# Recognition of a Bacillaceae acylphosphatase by a nanobody

Target acylphosphatase: MKRLHVIVHGRVQGVGFRYYAQHEALKWDLTGWVKNNEDGTVELEAQGHEERIHLFIDKIRQGSPFSKVTHLDIQSIDPIPNEKTFRIIY

Starting nanobody: QVQLQESGGGLVQPGGSLRLSCIASGRSKGPENAGWFRQVPGKERTFVSGIYWNTPSPYYVNSVKGRFTISRDRAKNTVYLQMNSLKPEDTAVYYCAARLFIFEYEYWGQGTQVTVSS

Predicted structure:
Amino acid sequence: MKRLHVIVHGRVQGVGFRYYAQHEALKWDLTGWVKNNEDGTVELEAQGHEERIHLFIDKIRQGSPFSKVTHLDIQSIDPIPNEKTFRIIY
Amino acid sequence: QVQLQESGGGLVQPGGSLRLSCIASGRSKGPENAGWFRQVPGKERTFVSGIYWNTPSPYYVNSVKGRFTISRDRAKNTVYLQMNSLKPEDTAVYYCAARLFIFEYEYWGQGTQVTVSS
């Protein structure tokens, strides 16, 4: 069980990116959250099996159809017990 | 240059359905992502749905998921948006968009009005 904190840079707001991230996270049975930051970045945490997290990160780097991801800041953090969902924070 | 033309908008009662079409013409010689956006007067244009050029897996905003379906007919260079169970909050001008090679260059249609009213 692994948990990542990610800051997504680029043109990533207003282009459906949070919904894309939630869709991909649920596909891989990950838990966590995603939100838009005031500085124009997208911030997320994703938790699950290491192999599935790597697949998810590949999709985040690819980005949604109208986004442009320029780079990711990725940090490994301690897992949170009993997390059940991947939700969008507003 | 790719030119996009939307059609299929109109006036419909709540619970009704509309099918929007987006026909691409001009120099469409490469893979392009496609999508639909909508705009309410006085507000920013917002994402509705999109698809990649190379996969059939579409993406939707939560407010339309399960009600709207995006699809593509590659032979006709046409992208569709099937809108079911329409609600008054779906009222907007709907724009078709295309993005070639995931670059900064995007192409937009002129928009088609969708009005959902009792």
């Amino acid at each position: 069980m692994k948990r990542l904190h990610v800051i997504v840079h680029g043109r990533v707001q207003g282009v459906g990116f949070r919904y894309y991230a939630q869709h991909e996270a649920l596909k891989w049975d990950l838990t966590g959250w995603v939100k838009n930051n005031e500085d124009g970045t997208v911030e997320l945490e994703a938790q699950g099996h290491e192999e599935r997290i790597h697949l998810f990160i590949d999709k985040i780097r690819q980005g949604s159809p109208f986004s442009k991801v320029t780079h990711l800041d990725i940090q490994s953090i301690d897992p949170i017990p009993n997390e059940k969902t991947f939700r969008i924070i507003y | 240059q790719v030119q996009l033309q939307e059609s299929g908008g109109g006036l419909v009662q709540p619970g009704g359905s509309l099918r929007l079409s987006c026909i691409a013409s001009g120099r469409s010689k490469g893979p392009e992502n496609a999508g639909w956006f909508r705009q309410v007067p006085g507000k920013e244009r917002t994402f509705v749905s999109g698809i990649y050029w190379n996969t059939p897996s579409p993406y939707y905003v939560n407010s339309v998921k399960g009600r709207f379906t995006i699809s593509r007919d590659r032979a006709k260079n046409t992208v569709y948006l099937q809108m079911n169970s329409l609600k008054p909050e779906d009222t907007a001008v709907y724009y078709c968009a295309a993005r070639l090679f995931i670059f900064e260059y995007e192409y937009w249609g002129q928009g088609t009005q969708v009005t959902v009213s009792s």

The site centred on the target loop from Gly63 to Ser67, which presented Pro65 and Phe66. Around it lay Val15 and Gly16, a helix bearing Tyr19, Tyr20, His23 and Glu24, and the basic strand residues Arg11 and Lys68. Both chains are numbered sequentially, without an antibody numbering scheme.

Binding was never measured; every structure and effect described here came from computational prediction. Each round was compared with the parent sequence, the best design up to that point.

## Round 1: Y52A

Y52A, in CDR2, was predicted to be tolerated, with little change in binding. The binder's Tyr52 had rested against target Gln62, Ser64 and Pro65 and hydrogen-bonded to the Gly63 backbone. Alanine only grazed Pro65, and hydrogen bonds from binder Tyr59 to target Glu24 and from binder Asn62 to target Gln22 also disappeared. The contacts did not explain why these losses cost so little. The parent sequence was kept.

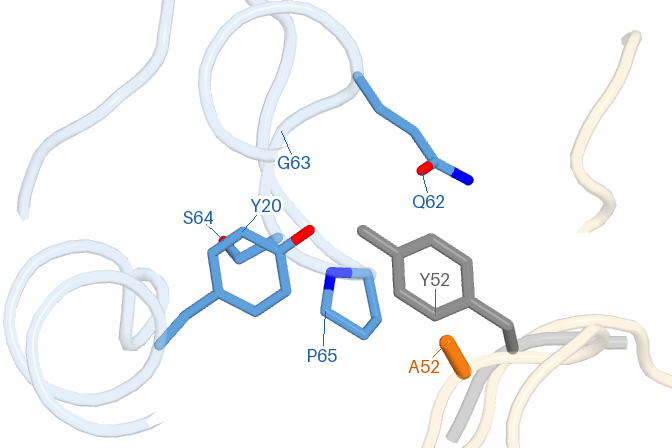
Y52A beside target Gln62, Gly63, Ser64 and Pro65, with the old side chain gray, the new one orange and target residues blue. Here and below, any dashes link polar atoms that lie close in one sampled model; some don't hold up in repeat predictions, and the text doesn't count them.

## Round 2: N33D, Y52L, E106Q

With N33D, Y52L and E106Q, computed binding went down, and the set was discarded. In the parent sequence, binder Asn33 had hydrogen-bonded to the target's Pro65 backbone, and binder Glu106 had formed a salt bridge with target Arg11. The variant had no reliable placement, so neither these changes nor the loss of the ring at 52 could be singled out.

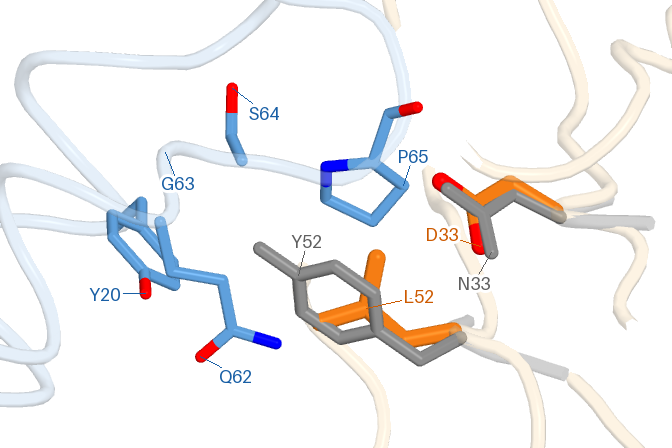
Y52L and N33D, superimposed on the parent's pose, near target Gln62 to Pro65.

## Round 3: A34L, Y52T, A97D

The combination of A34L, Y52T and A97D was predicted to bind worse and was dropped. Binder Ala97 had lain against target Phe66, with binder Ala34 at the edge of that ring. Placing a carboxylate against a hydrophobic surface may have been costly, but the binding geometry was uncertain and the other mutations could have contributed.

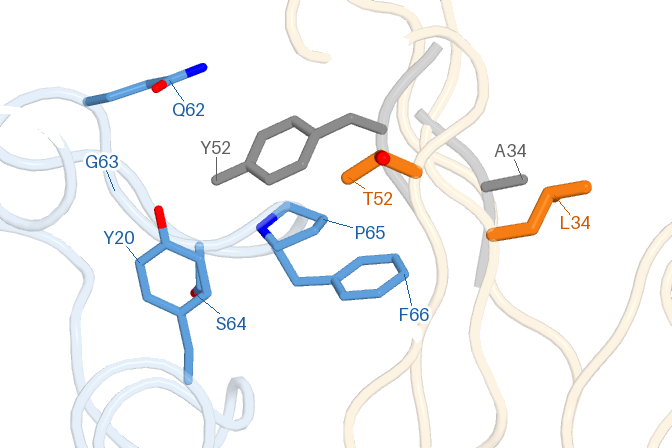
Y52T and A34L with target Tyr20, Pro65 and Phe66.

## Round 4: R99D

R99D, in CDR3, was predicted to be damaging and was not retained. Binder Arg99 had sat near the like charge of target Arg11, so an acid might have seemed suitable. However, the arginine had also covered target Phe66 and hydrogen-bonded to the backbone of Phe66 and Ser67. Short, charged aspartate plausibly could replace neither role, although the model gave no dependable pose to check.

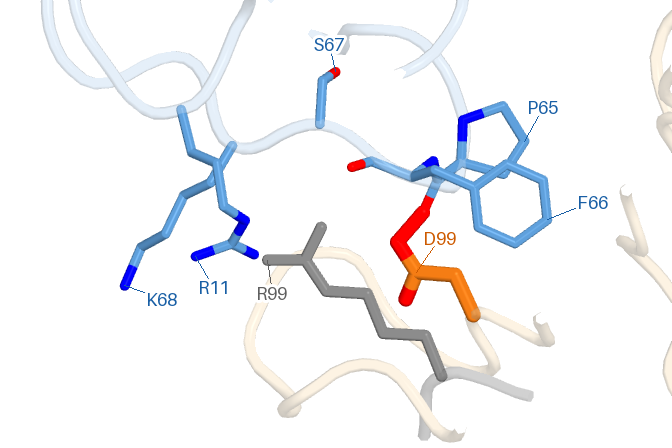
R99D with target Arg11, Phe66, Ser67 and Lys68.

## Round 5: G35F, Y59I, I102V

Together, G35F, Y59I and I102V were predicted to destabilize the complex, and the parent sequence stood. Binder Tyr59 had bridged target Tyr20, His23 and Pro65 while hydrogen-bonding to Glu24, a bond isoleucine cannot make. Binder Gly35 had just reached target Phe66, whereas binder Ile102 had no consistent contact. Lost contacts at 59 or crowding at 35 were both possible, since the variant could not be placed with confidence.

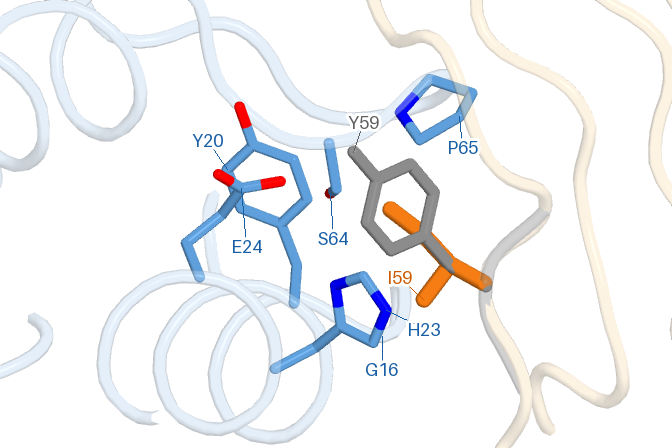
Y59I, overlaid on the parent's pose, with target Tyr20, His23, Glu24 and Pro65.

## Round 6: A34I, G50V, R99N

A34I, G50V and R99N were predicted to diminish binding and were set aside. They enlarged the binder's small residues at 34 and 50, which had skirted target Phe66 and Pro65 respectively, and shortened the side chain at 99. No trustworthy pose emerged to distinguish crowding from the loss of the arginine's contacts.

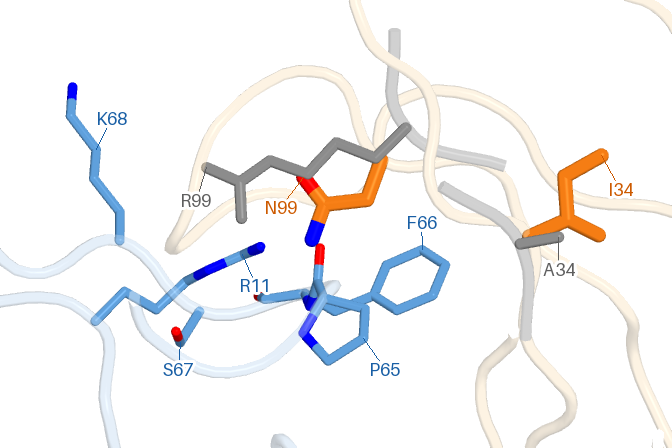
R99N and A34I, placed on the parent's pose, near target Arg11, Pro65, Phe66 and Ser67.

## Round 7: Y52F, E104D, E106I

The variant carrying Y52F, E104D and E106I was predicted to bind far better and became the parent sequence. Lacking a hydroxyl, binder Phe52 gave up the bond to target Gly63 and nestled against Tyr20, Ser64 and Pro65. Binder Glu104 had paired only with target Lys68; Asp104 formed salt bridges with both Lys68 and Arg11, lay against Lys68 and used its backbone to hydrogen-bond to Arg11.

Binder Ile106 traded the glutamate's salt bridge with target Arg11 for contact with Phe66, and framework Phe37 of the binder reached target Val15. The set appeared to extend hydrophobic cover while preserving charge pairing, though no single mutation could be credited.

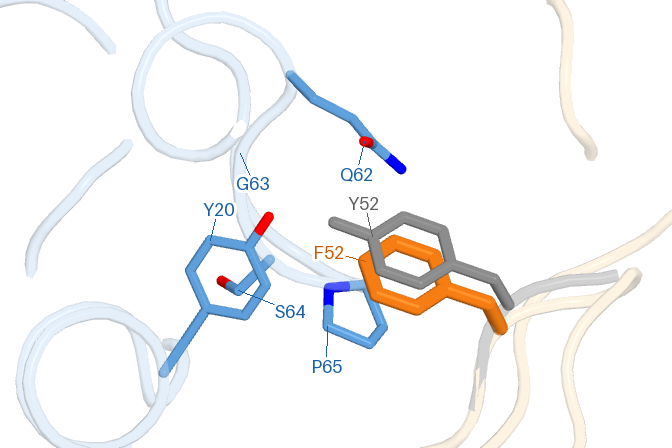
Y52F with target Tyr20, Gly63, Ser64 and Pro65.

## Round 8: A34T, G35V, I51V

Computed binding fell sharply with A34T, G35V and I51V, which were rejected. The binder's original residues had only brushed the target, 34 and 35 at Phe66 and 51 at Pro65. Branched side chains at 34 and 35 may have lacked room, but the uncertain pose left this a conjecture.

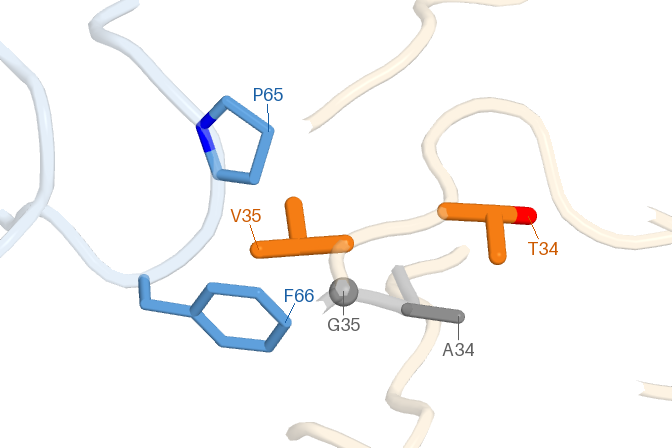
G35V and A34T beside target Pro65 and Phe66.

## Round 9: N33S

N33S, in CDR1, was predicted to be advantageous and was carried forward. Like asparagine, binder Ser33 touched target Pro65 and hydrogen-bonded to its backbone. Elsewhere, binder Phe47 gained contact with target Phe66, while binder Phe52 lost Tyr20. The smaller donor may have allowed the target loop to settle more comfortably without sacrificing the bond.

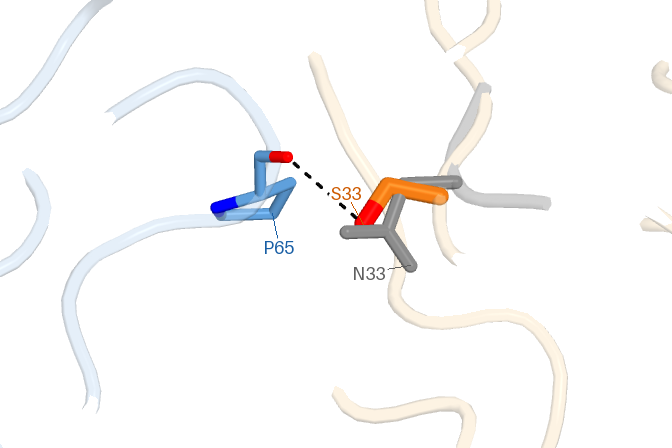
N33S next to target Pro65.

## Round 10: R99Q

R99Q was predicted to bind worse, so arginine stayed. In this parent sequence, binder Arg99 hydrogen-bonded to the backbone of target Pro65 and Ser67. Glutamine removed the like-charge approach to target Arg11 and instead touched Phe66 and bonded to its backbone, while binder Ser33 lost its bond to Pro65. The rearranged hydrogen bonds may have cost more than the charge relief returned.

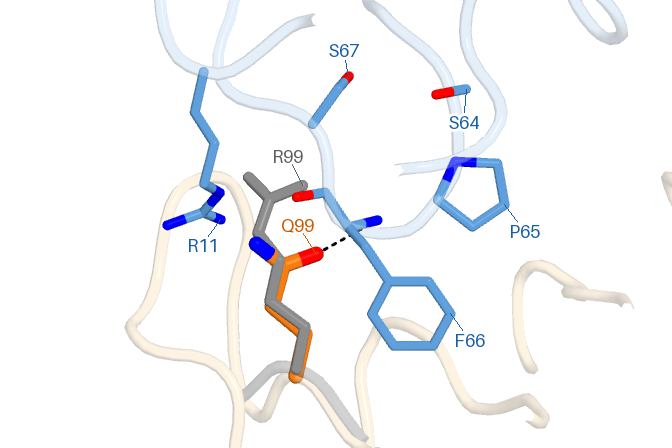
R99Q with target Arg11, Pro65, Phe66 and Ser67.

## Round 11: E32R, S57R, R99Q

Combining E32R, S57R and R99Q was predicted to be damaging, and none was adopted. Binder Arg32 reached the target's Gln62 backbone, where glutamate had made no lasting contact. Binder Arg57, replacing a serine that grazed target His23, paired with Glu24 but approached the positive Lys27 and Lys59. Binder Gln99 touched target Phe66 without backbone bonds.

Binder Phe52 and Phe103 gained contact with target Tyr20 and Lys68 respectively, but binder Asp104 lost its hold on Lys68. R99Q was a plausible contributor, given its result alone.

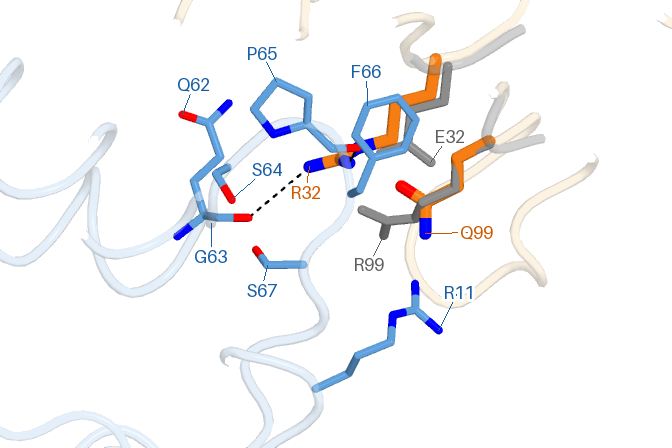
R99Q and E32R with target Arg11, Gln62, Pro65 and Phe66.

## Round 12: F52Y, R99K, I106D

F52Y, R99K and I106D were predicted to destabilize the complex severely and were discarded. The set restored the hydroxyl at binder position 52, replaced the guanidinium that had bonded to the target loop, and put an acid where isoleucine had covered target Phe66. That last change seemed chemically unfavorable, but no credible pose was available and the effects were inseparable.

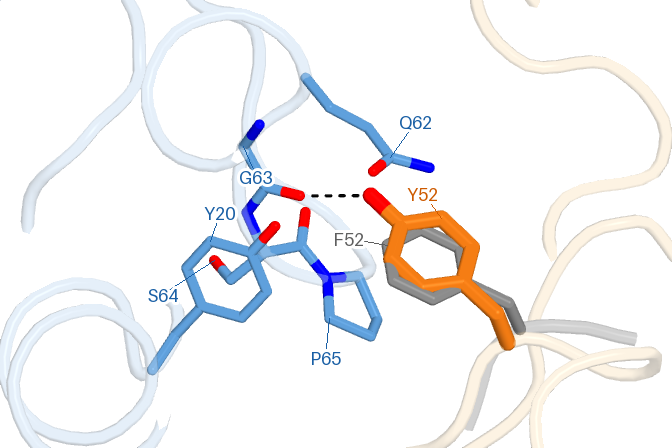
F52Y with target Tyr20, Gly63, Ser64 and Pro65.

## Round 13: E32R, S57R, F103E

With E32R, S57R and F103E, computed binding was essentially unchanged, and the parent sequence remained. Binder Arg32 bonded to the backbone of target Gln62 and Pro65, while binder Arg99 lost its bond to Pro65 and binder Phe52 regained Tyr20. Neither residue at binder position 103 held a steady contact. Binder Arg57 again paired with target Glu24 near Lys27 and Lys59, so repulsion may have offset attraction.

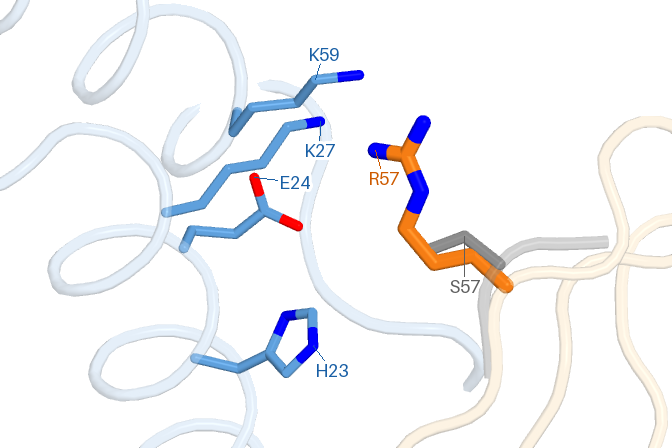
S57R among target His23, Glu24, Lys27 and Lys59.

## Round 14: G35V

G35V alone was predicted to bind far worse and was rejected. Binder Gly35 had made only glancing contact with target Phe66, and the valine variant had no convincing pose. Glycine probably left room for that ring or supported the local fold. This mutation could by itself have accounted for the decline in round 8.

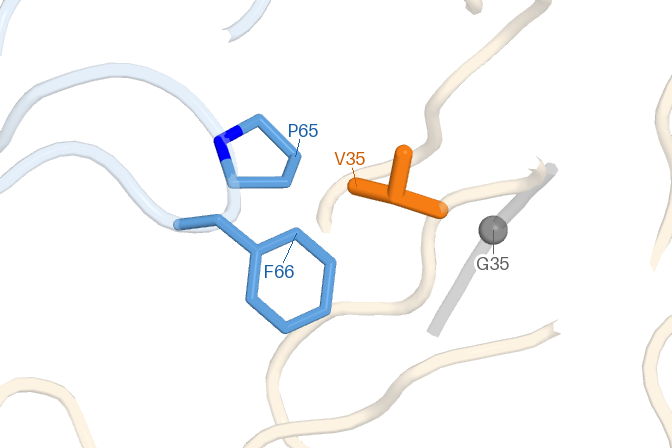
G35V beside target Pro65 and Phe66.

## Round 15: F52L

F52L was predicted to diminish binding greatly, and phenylalanine was kept. Binder Phe52 had lain across target Ser64 and Pro65, whereas leucine touched only Pro65. A flat ring probably suited this loop better than a branched chain. Because alanine had been a tolerated replacement for tyrosine in round 1, the value of the ring may have depended on its lacking a hydroxyl or on the surrounding sequence.

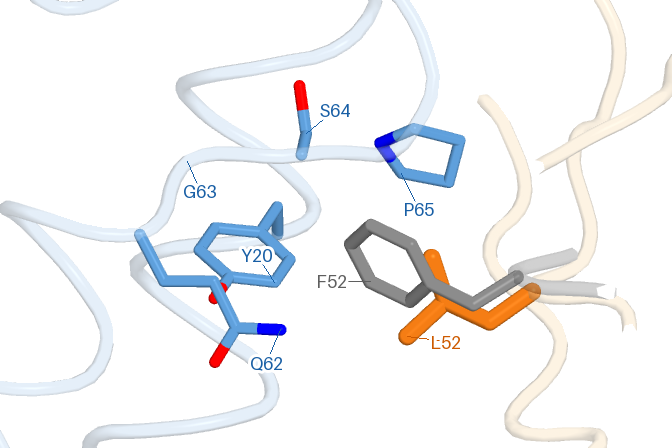
F52L with target Tyr20, Ser64 and Pro65.

## Round 16: E32R, P58A, F103E

E32R, P58A and F103E were predicted to boost binding, and this variant became the parent sequence. Binder Arg32 again hydrogen-bonded to the backbone of target Gln62 and Pro65, and binder Phe52 met Tyr20. Binder Arg99 lost its Pro65 bond and drew near target Lys68. Binder Ala58 lacked the proline's faint contact with target His23, and binder Glu103 made no persistent contact.

Round 13 had shared E32R and F103E without a gain. The difference therefore lay in adding P58A, retaining Ser57, or both.

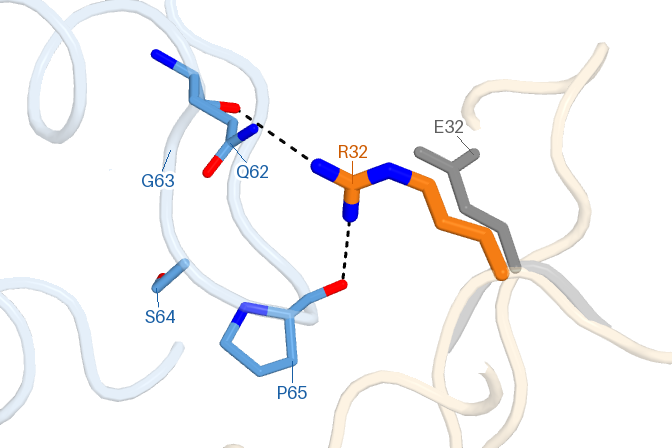
E32R with target Gln62, Gly63, Ser64 and Pro65.

## Round 17: R99I

R99I was predicted to be tolerated but brought no clear gain, so it was not adopted. Binder Ile99 kept contact with target Phe66, shedding both the Ser67 backbone bond and the like-charge approaches to Arg11 and Lys68. Binder Asp104 regained a salt bridge with target Arg11. Meanwhile, binder Arg32 lost its backbone bonds and neared Arg11, and binder Phe52 left target Tyr20. Hydrophobic cover and charge relief may have balanced these losses, in a way the polar glutamine and aspartate had not in earlier parents.

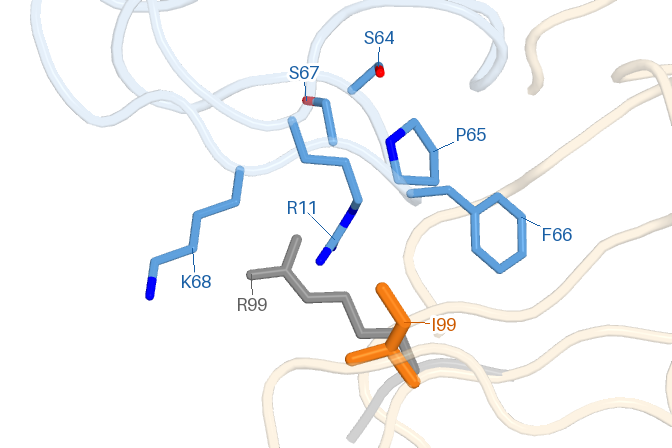
R99I with target Arg11, Phe66, Ser67 and Lys68.

## Round 18: R32K, G35L, G50D

R32K, G35L and G50D sent computed binding down steeply and were not kept. Binder Arg32 had bonded to the backbone of target Gln62 and Pro65, while the binder's glycines had bordered target Phe66 and, for Gly50, Pro65. The pose was unreliable. Bulk at 35 was a reasonable suspect after G35V, though the other mutations were never tested alone.

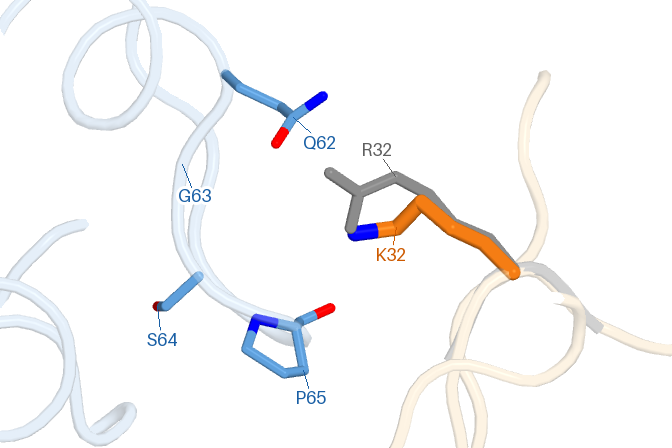
R32K, superimposed on the parent's pose, near target Gln62 to Pro65.

## The resulting design and the target's preferences

The best design came from round 16 and carried E32R, N33S, Y52F, P58A, F103E, E104D and E106I. It was predicted to bind far better than the starting nanobody, with a confidently modelled interface.

Final nanobody: QVQLQESGGGLVQPGGSLRLSCIASGRSKGPRSAGWFRQVPGKERTFVSGIFWNTPSAYYVNSVKGRFTISRDRAKNTVYLQMNSLKPEDTAVYYCAARLFIEDYIYWGQGTQVTVSS

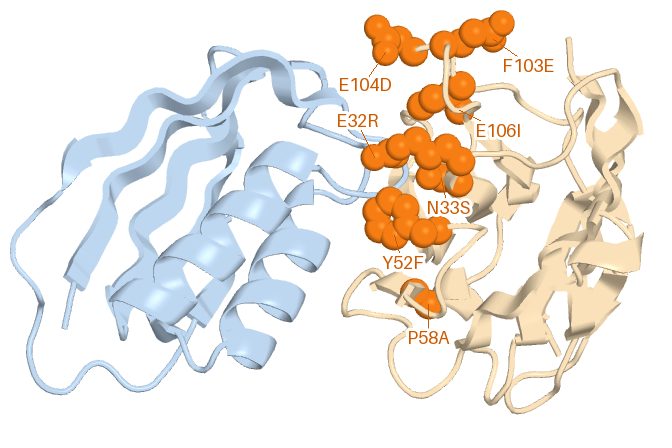
The final complex, with the target pale blue, the binder pale orange and side chains that differ from the start shown as orange spheres.

The predictions favored a largely hydrophobic enclosure for target Pro65 and Phe66. Binder Phe37, Phe47, Ala97 and Ile106 surrounded Phe66, with the two framework rings also covering target Val15. Phenylalanine at binder position 52 spanned target Tyr20, Ser64 and Pro65. Along the target helix, binder Tyr59 met Tyr20, His23 and Glu24, and binder Val61 and Asn62 met Tyr19, although none of these binder residues was mutated alone.

Around this core, the predictions favored hydrogen-bond donors to the target backbone: a small serine at binder position 33 and, with less direct evidence, arginine at 32. Binder position 99 accepted arginine or hydrophobic isoleucine. Aspartate at 104, introduced as part of a set, complemented the target's basic patch at Arg11 and Lys68.

The clearest binder changes to avoid, according to the predictions, were valine in place of Gly35, leucine in place of Phe52, and aspartate or glutamine at 99. Evidence from combinations also cautioned against other large residues at 35, added bulk at 34 or 50, and acids at 97 or 106 beside target Phe66.